# Mutating a nanobody against the molybdopterin synthase sulfur carrier subunit

The target is the molybdopterin synthase sulfur carrier subunit.

Target sequence: MNVRYFAAARAAAGVDEERFELPAGSTVESLLAAVLDVERPGPPAGTPPLDRILARSSFLLNEVAVRDRTTVLAAGDVVDVLPPFAGG

Starting nanobody, numbered sequentially along the chain: QVQLQESGGGLVQPGGSLRLSCAASGFTFSKYFMSWVRQAPGEGREWVSSIVRDGSGSYYADSVKGRFTIARDNVKNTLYLLMDSLKSDDTAVYYCARIDPGPDPAKSWGQGTQVTVSS

In silico complex, binder last:
């Protein structure tokens, strides 16, 4: 799975995109748990921590809105992280 | 060199229990998100369960939720899967996997341990 970070999520994650080789059958919830469990440098001054940003974010799975975090993922899926002021 | 070694598989009857272990070496085990994965004959790999670095959060596939428990011991560098109420559909080779963001996490799993559930 590939995770793409936008706006404040990009600042807090410290990268634009990350690949997670989670097994097929993993969920959006388990992917987000893996995202939060990555050891990262602290966020820049004035940027909320990533867990707080994700709690308020919306997500796309292959450009389609995720309505339920139990949504199952396949290998090669792309998840976009859209904080509230990024329009998503 | 990252090494993961699964053990504890075997033959059990439906409704039976097993405890799988995964011994980790060659990396700082307590710094990594860990998962159990299984593969039945002729099928692709299937996510079973995951656990965060400090063990405070765990996640399960719907097919195993309520029956399996993932745990870790960061002093012994060991990952566990406690499997209860086993069904024939649980028959597979079970693999321990280290998950990290990057281009090649597939090199971070063990040889697997066979679990067979048959009447």
């Amino acid at each position: 799975m590939n995770v793409r970070y936008f706006a404040a999520a990009r600042a807090a994650a410290g990268v634009d995109e990350e690949r997670f080789e989670l097994p097929a059958g993993s969920t959006v919830e388990s992917l987000l748990a893996a995202v939060l469990d990555v050891e990262r440098p602290g966020p820049p001054a004035g940027t909320p921590p990533l867990d707080r940003i994700l709690a308020r974010s919306s997500f796309l799975l292959n450009e389609v809105a995720v309505r339920d975090r139990t949504t199952v993922l396949a290998a090669g899926d792309v998840v976009d992280v859209l904080p509230p002021f990024a329009g998503g | 060199q990252v090494q993961l070694q699964e053990s504890g598989g075997g033959l059990v009857q439906p409704g039976g229990s097993l405890r799988l272990s995964c011994a980790a070496s060659g990396f700082t085990f307590s710094k990594y998100f860990m998962s159990w994965v299984r593969q039945a004959p002729g099928e692709g790999r299937e996510w079973v369960s995951s656990i965060v670095r400090d063990g405070s959060g765990s996640y399960y596939a719907d097919s195993v939720k309520g029956r399996f428990t993932i745990a870790r011991d960061n002093v012994k560098n060991t990952l566990y899967l406690l499997m209860d109420s086993l069904k024939s559909d649980d028959t597979a080779v079970y693999y321990c996997a280290r998950i990290d963001p990057g281009p090649d996490p597939a090199k971070s799993w063990g040889q697997g341990t066979q679990v067979t559930v048959s009447s």

All structures and outcomes here are computed rather than measured, and real binding may differ.

## 1. Phe33Leu

A change is made to the binder: Phe33Leu, in CDR1, where the phenylalanine rests on the target's helical residues Ala33, Ala34 and Asp37. The predicted outcome for binding is a large decline.

The mutant has no reliable placement on the target. Leucine may cover the small alanine side chains less well than a flat ring does. The starting design remains the current lead.

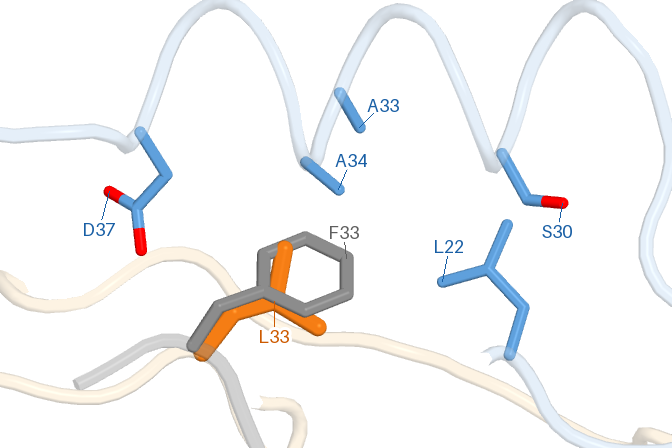
Phe33Leu, with the old side chain in gray, the new one in orange, and target residues including Ala33, Ala34 and Asp37 in blue. Throughout, dashed lines are the polar contacts of just the one model drawn; a bond that most other predictions lack is treated as absent in the text.

## 2. Arg53Lys

Arg53Lys alters a CDR2 residue that holds target Asp37 through packing, a salt bridge and hydrogen bonds involving the backbone. The mutation is predicted to make the binder more potent than the current lead.

Lys53 keeps the packing and hydrogen bonds, but its salt bridge goes to target Glu39. Engaging this second acidic residue may explain the gain. The mutation is carried forward.

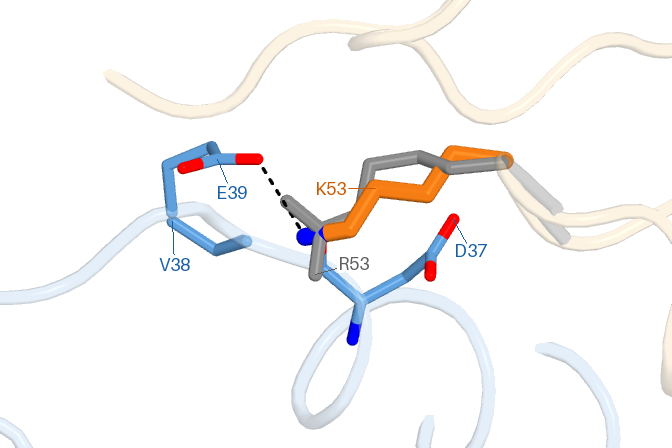
Arg53Lys beside target Asp37, Val38 and Glu39.

## 3. Ile99Leu

Binder Ile99, in CDR3, lies against target Leu22. Given Ile99Leu, the model expects greatly diminished binding.

No dependable complex emerges. The two side chains are isomers, so the position of the branch may matter here, though there are no new contacts to confirm it. Ile99 stays.

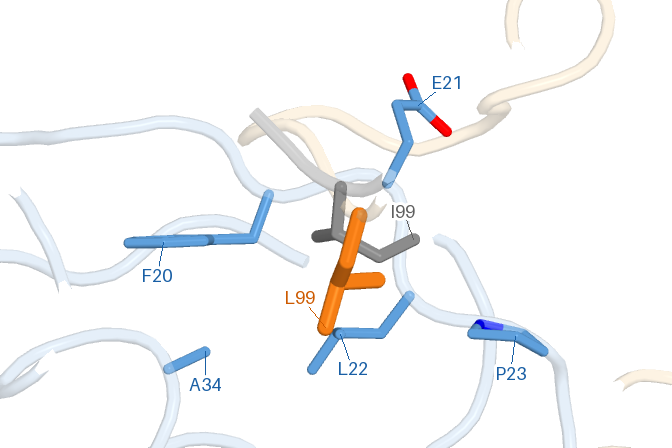
Ile99Leu, overlaid on the earlier design's pose, near target Leu22, Pro23 and Ala34.

## 4. Val52Arg and Tyr59Leu

Two changes are made to the binder's CDR2: Val52Arg and Tyr59Leu. Val52 touches target Asp37, while Tyr59 lies along Glu29, Ser30 and Ala33 of the target helix. The predicted outcome is a steep decline in binding.

The binder's position becomes uncertain. Losing the tyrosine's broad contact is a plausible cause, but this mutant cannot separate the two mutations. Neither is kept.

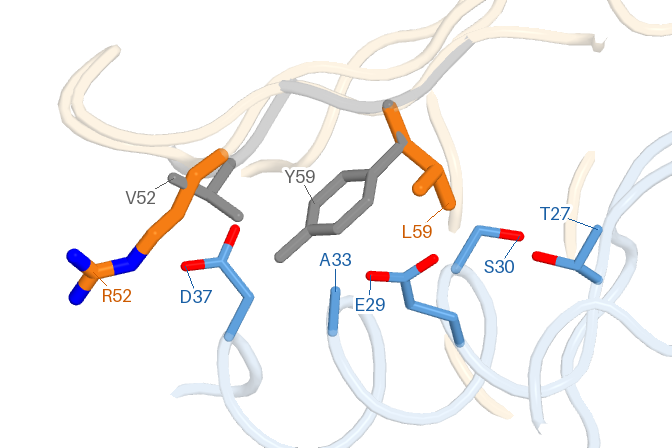
Val52Arg and Tyr59Leu, overlaid on the earlier design's pose, near target Glu29, Ser30, Ala33 and Asp37.

## 5. Val52Leu

Val52Leu lengthens the nonpolar binder side chain next to target Asp37. It is expected to leave the binder about as potent as the current lead.

Leu52 reaches target Ala33 as well as Asp37. The extra contact seems to be worth little, perhaps because leucine, like valine, offers nothing to the aspartate's charge. The current lead keeps Val52.

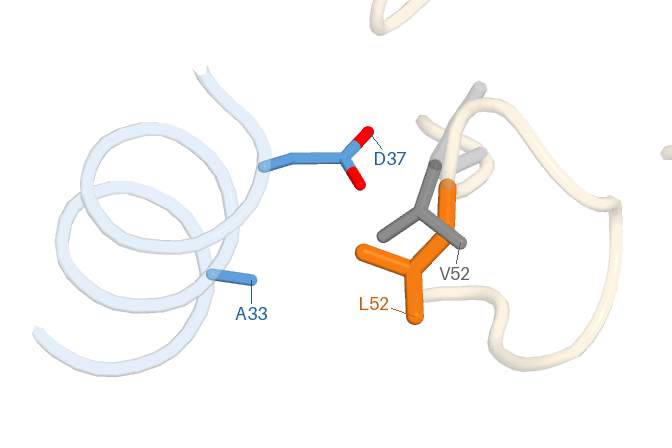
Val52Leu beside target Ala33 and Asp37.

## 6. Tyr32Ser and Val52Arg

Binder Tyr32, in CDR1, only grazes target Asp37, while Val52 sits against it. Given Tyr32Ser and Val52Arg, the model expects greatly improved binding.

Ser32 makes no lasting contact with the target. Arg52 stretches across target Ala33, Leu36 and Asp37 and forms a salt bridge with the aspartate. That pairing is a likely contributor, although this mutant cannot divide the credit. The result also suggests that Tyr59Leu was the liability in mutant 4. Both mutations enter the current lead.

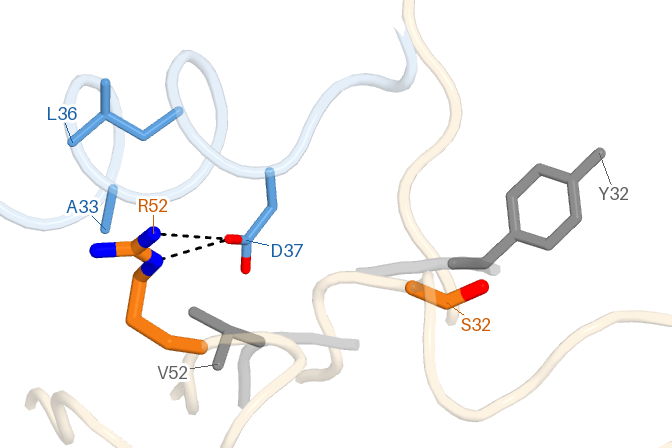
Tyr32Ser and Val52Arg with target Ala33, Leu36 and Asp37.

## 7. Arg52His and Lys53Arg

The binder receives two changes: Arg52His and Lys53Arg. Arg52 contacts target Ala33 and Leu36 and pairs with Asp37, while Lys53 touches Asp37 and hydrogen-bonds to it through the backbone. The computed outcome for binding is a large decline.

His52 touches target Leu36 and Asp37 and hydrogen-bonds to the backbone of Ala33, but the Asp37 salt bridge passes to Arg53. Binder framework residue Trp47 also shifts, losing its packing against target Pro23 and Gly25 and moving its backbone hydrogen bond from Ala24 to Gly25. A bridge from position 53 may be a poor substitute for one from 52, though the causes are entangled. Both mutations are dropped.

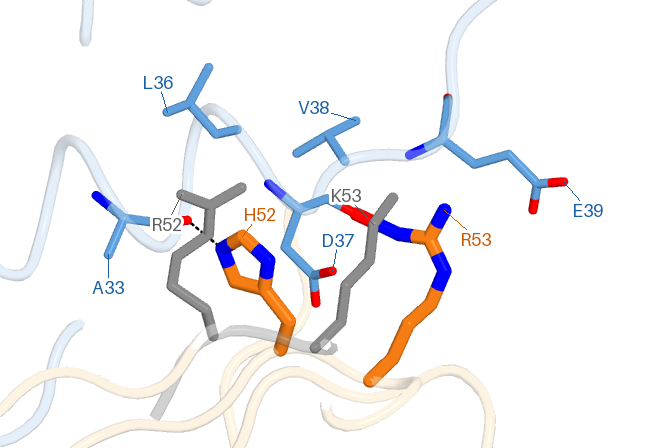
Arg52His and Lys53Arg near target Ala33, Leu36, Asp37 and Glu39.

## 8. Phe33Val and Pro101Ala

Phe33Val shrinks the binder residue covering target Ala33, Ala34 and Asp37, and Pro101Ala replaces a CDR3 proline touching target Phe20 and Val38. Together they are predicted to render the binder far less potent than the current lead.

Val33 loses target Ala33, and Ala101 loses target Val38. New contacts elsewhere, including a backbone hydrogen bond between binder Asp100 and target Glu21, do not appear to compensate. Thinner nonpolar packing at either site could be responsible. Neither mutation is retained.

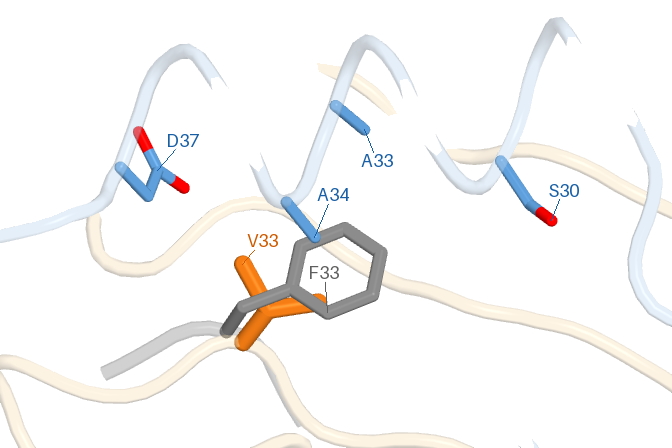
Phe33Val with target Ser30, Ala33, Ala34 and Asp37.

## 9. Phe33Trp

The ring of binder Phe33 lies over target Ala33, Ala34 and Asp37. Given Phe33Trp, the model expects much weaker binding.

It finds no trustworthy arrangement of the two proteins. Aromatic character alone seems insufficient, and the larger indole may not fit against the helix. Phe33 stays.

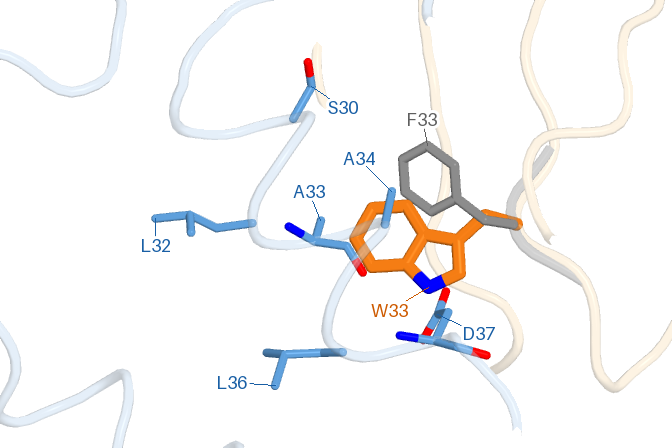
Phe33Trp, overlaid on the earlier design's pose, near target Ala33, Ala34 and Asp37.

## 10. Lys31Arg and Phe33Arg

Two changes are made in the binder's CDR1: Lys31Arg and Phe33Arg. Lys31 leans on target Glu39, and Phe33 on target Ala33, Ala34 and Asp37. The predicted outcome is a sharp fall in binding.

The mutant cannot be placed with confidence. Burying a charge over the alanines is probably costly even with Asp37 nearby, although Lys31Arg may also contribute. The current lead is unchanged.

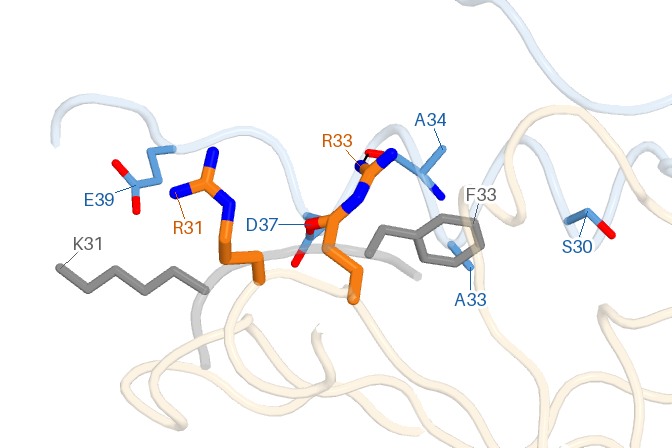
Lys31Arg and Phe33Arg near target Ala33, Ala34, Asp37 and Glu39.

## 11. Arg52Ala and Ile99Tyr

Arg52Ala trims the binder side chain that spans target Ala33, Leu36 and Asp37, while Ile99Tyr enlarges the one on target Leu22. The pair is expected to make the binder much less potent than the current lead.

Ala52 scarcely reaches Asp37, which now pairs with binder Lys53. Tyr99 contacts target Leu22, Pro23 and Ala34 and hydrogen-bonds to Ser26. Meanwhile, binder Trp47 loses target Pro23 and Ser26, and binder Tyr59 loses target Glu29. The missing arginine, crowding by the new tyrosine, or both could explain the result. Neither mutation is kept.

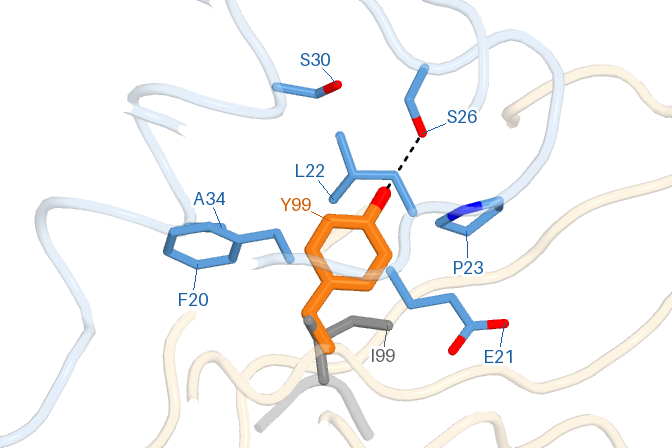
Ile99Tyr among target Leu22, Pro23, Ser26 and Ala34.

## 12. Pro105Gly

Binder Pro105, in CDR3, rests against target Arg19 and Glu21. Given Pro105Gly, the model expects essentially unaltered binding.

Gly105 only brushes Glu21, which suggests that neither the proline's packing nor its rigidity contributes much. With no gain, the current lead retains Pro105.

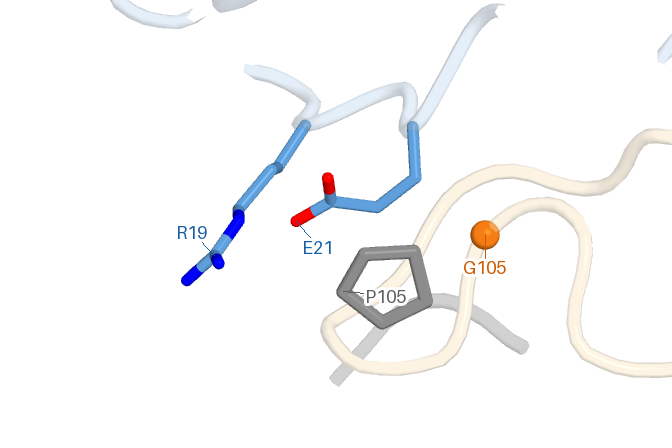
Pro105Gly beside target Arg19 and Glu21.

## 13. Arg52Tyr

A single change is made to the binder: Arg52Tyr, replacing the residue that lies on target Ala33 and Leu36 and pairs with Asp37. The modelled outcome for binding is a large decline.

No reliable bound structure results. Tyrosine is large but rigid and uncharged, so bulk apparently cannot stand in for arginine's flexible reach and charge. Arg52 stays.

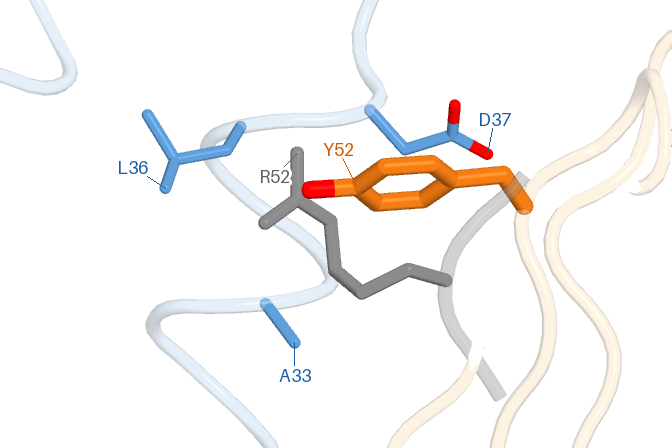
Arg52Tyr with target Ala33, Leu36 and Asp37.

## 14. Arg52Asn

Arg52Asn puts a short, neutral amide in place of the same binder arginine over target Ala33, Leu36 and Asp37. It is predicted to render the binder far less potent than the current lead.

Asn52 makes only glancing contact with Asp37. Polarity alone probably cannot make up for the lost salt bridge and packing along the helix. The mutation is set aside.

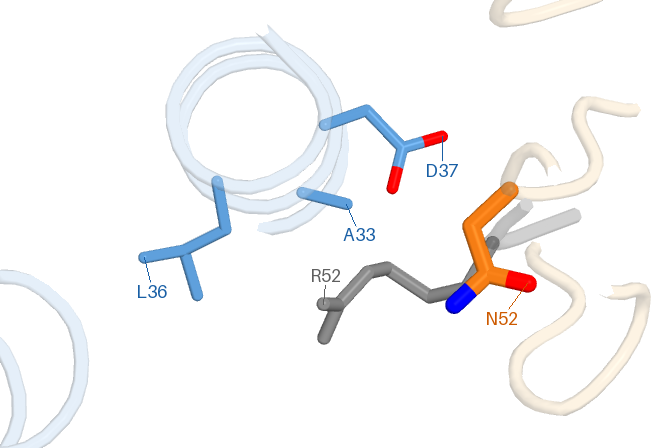
Arg52Asn with target Ala33, Leu36 and Asp37.

## 15. Lys107Ile

Binder Lys107, in CDR3, lies against target Glu21 and forms a salt bridge with it. Given Lys107Ile, the model expects improved binding.

Ile107 gives up the bridge but covers target Glu21, Leu22 and Pro23. Binder Ile99 now also reaches target Pro23, and Pro105 reaches target Phe20, while the backbone hydrogen bond between binder Gly102 and target Arg19 disappears. A more continuous nonpolar patch seems to outweigh the lost polar interactions. This mutant becomes the current lead.

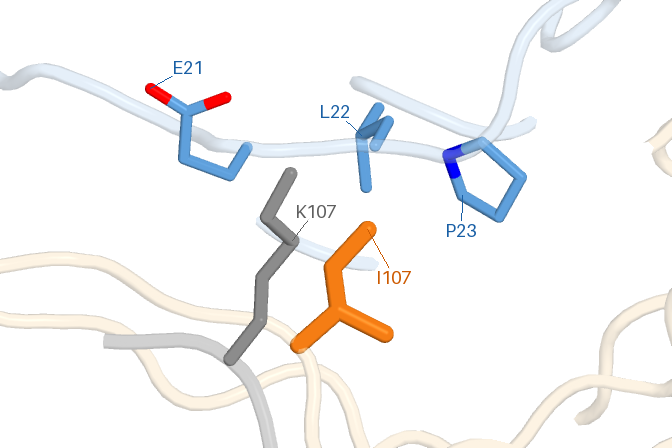
Lys107Ile beside target Glu21, Leu22 and Pro23.

## 16. Arg52Val

A change is made to the binder: Arg52Val, restoring the starting residue where arginine touches target Ala33 and Leu36 and pairs with Asp37. The predicted outcome for binding is a decline.

Val52 contacts only Asp37, without a salt bridge. Because Ser32 remains in place, this comparison isolates a benefit from the arginine, probably through its charge and reach. It leaves the contribution of Tyr32Ser unresolved. Arg52 is kept.

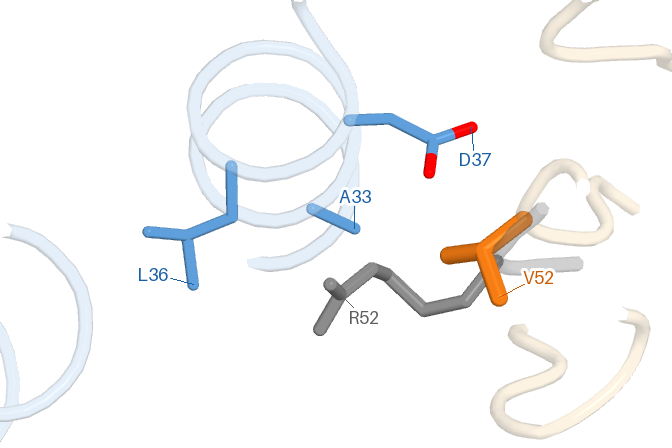
Arg52Val with target Ala33, Leu36 and Asp37.

## The best design and what the target favors

The best design carries Tyr32Ser, Val52Arg, Arg53Lys and Lys107Ile. It is predicted to bind far better than the starting nanobody, with a confidently modelled interface.

Final sequence: QVQLQESGGGLVQPGGSLRLSCAASGFTFSKSFMSWVRQAPGEGREWVSSIRKDGSGSYYADSVKGRFTIARDNVKNTLYLLMDSLKSDDTAVYYCARIDPGPDPAISWGQGTQVTVSS

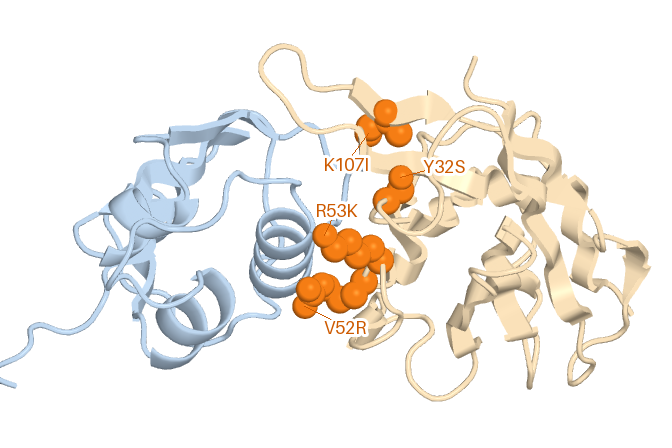
The final complex, with the target in pale blue, the binder in pale orange and side chains that differ from the start as orange spheres.

Near target Asp37 and Glu39, the predictions favor positive charge in CDR2. Arginine at binder position 52 lies along the helix and pairs with Asp37, whereas tyrosine, asparagine and valine each weaken predicted binding. At position 53, lysine is preferred to arginine and can pair with Glu39, though that bridge is not present in every design.

Along the target helix from Glu29 to Ala34, they favor aromatic cover. Binder Phe33 is best left alone, since every mutant with a smaller, larger or charged replacement fares much worse. Tyr59 also seems worth keeping, although the evidence comes from a double mutant.

Around target Leu22 and Pro23, they favor well-fitted nonpolar side chains, with isoleucine at binder positions 99 and 107. Even leucine is a substitution to avoid at 99. Framework Val37 and Trp47 also contact this loop but are untested, while nearby Pro105 tolerates glycine. Across the interface, added contacts alone do not ensure better predicted binding: the favored designs match the target's acidic residues with positive charge and its nonpolar patches with side chains of a fitting shape.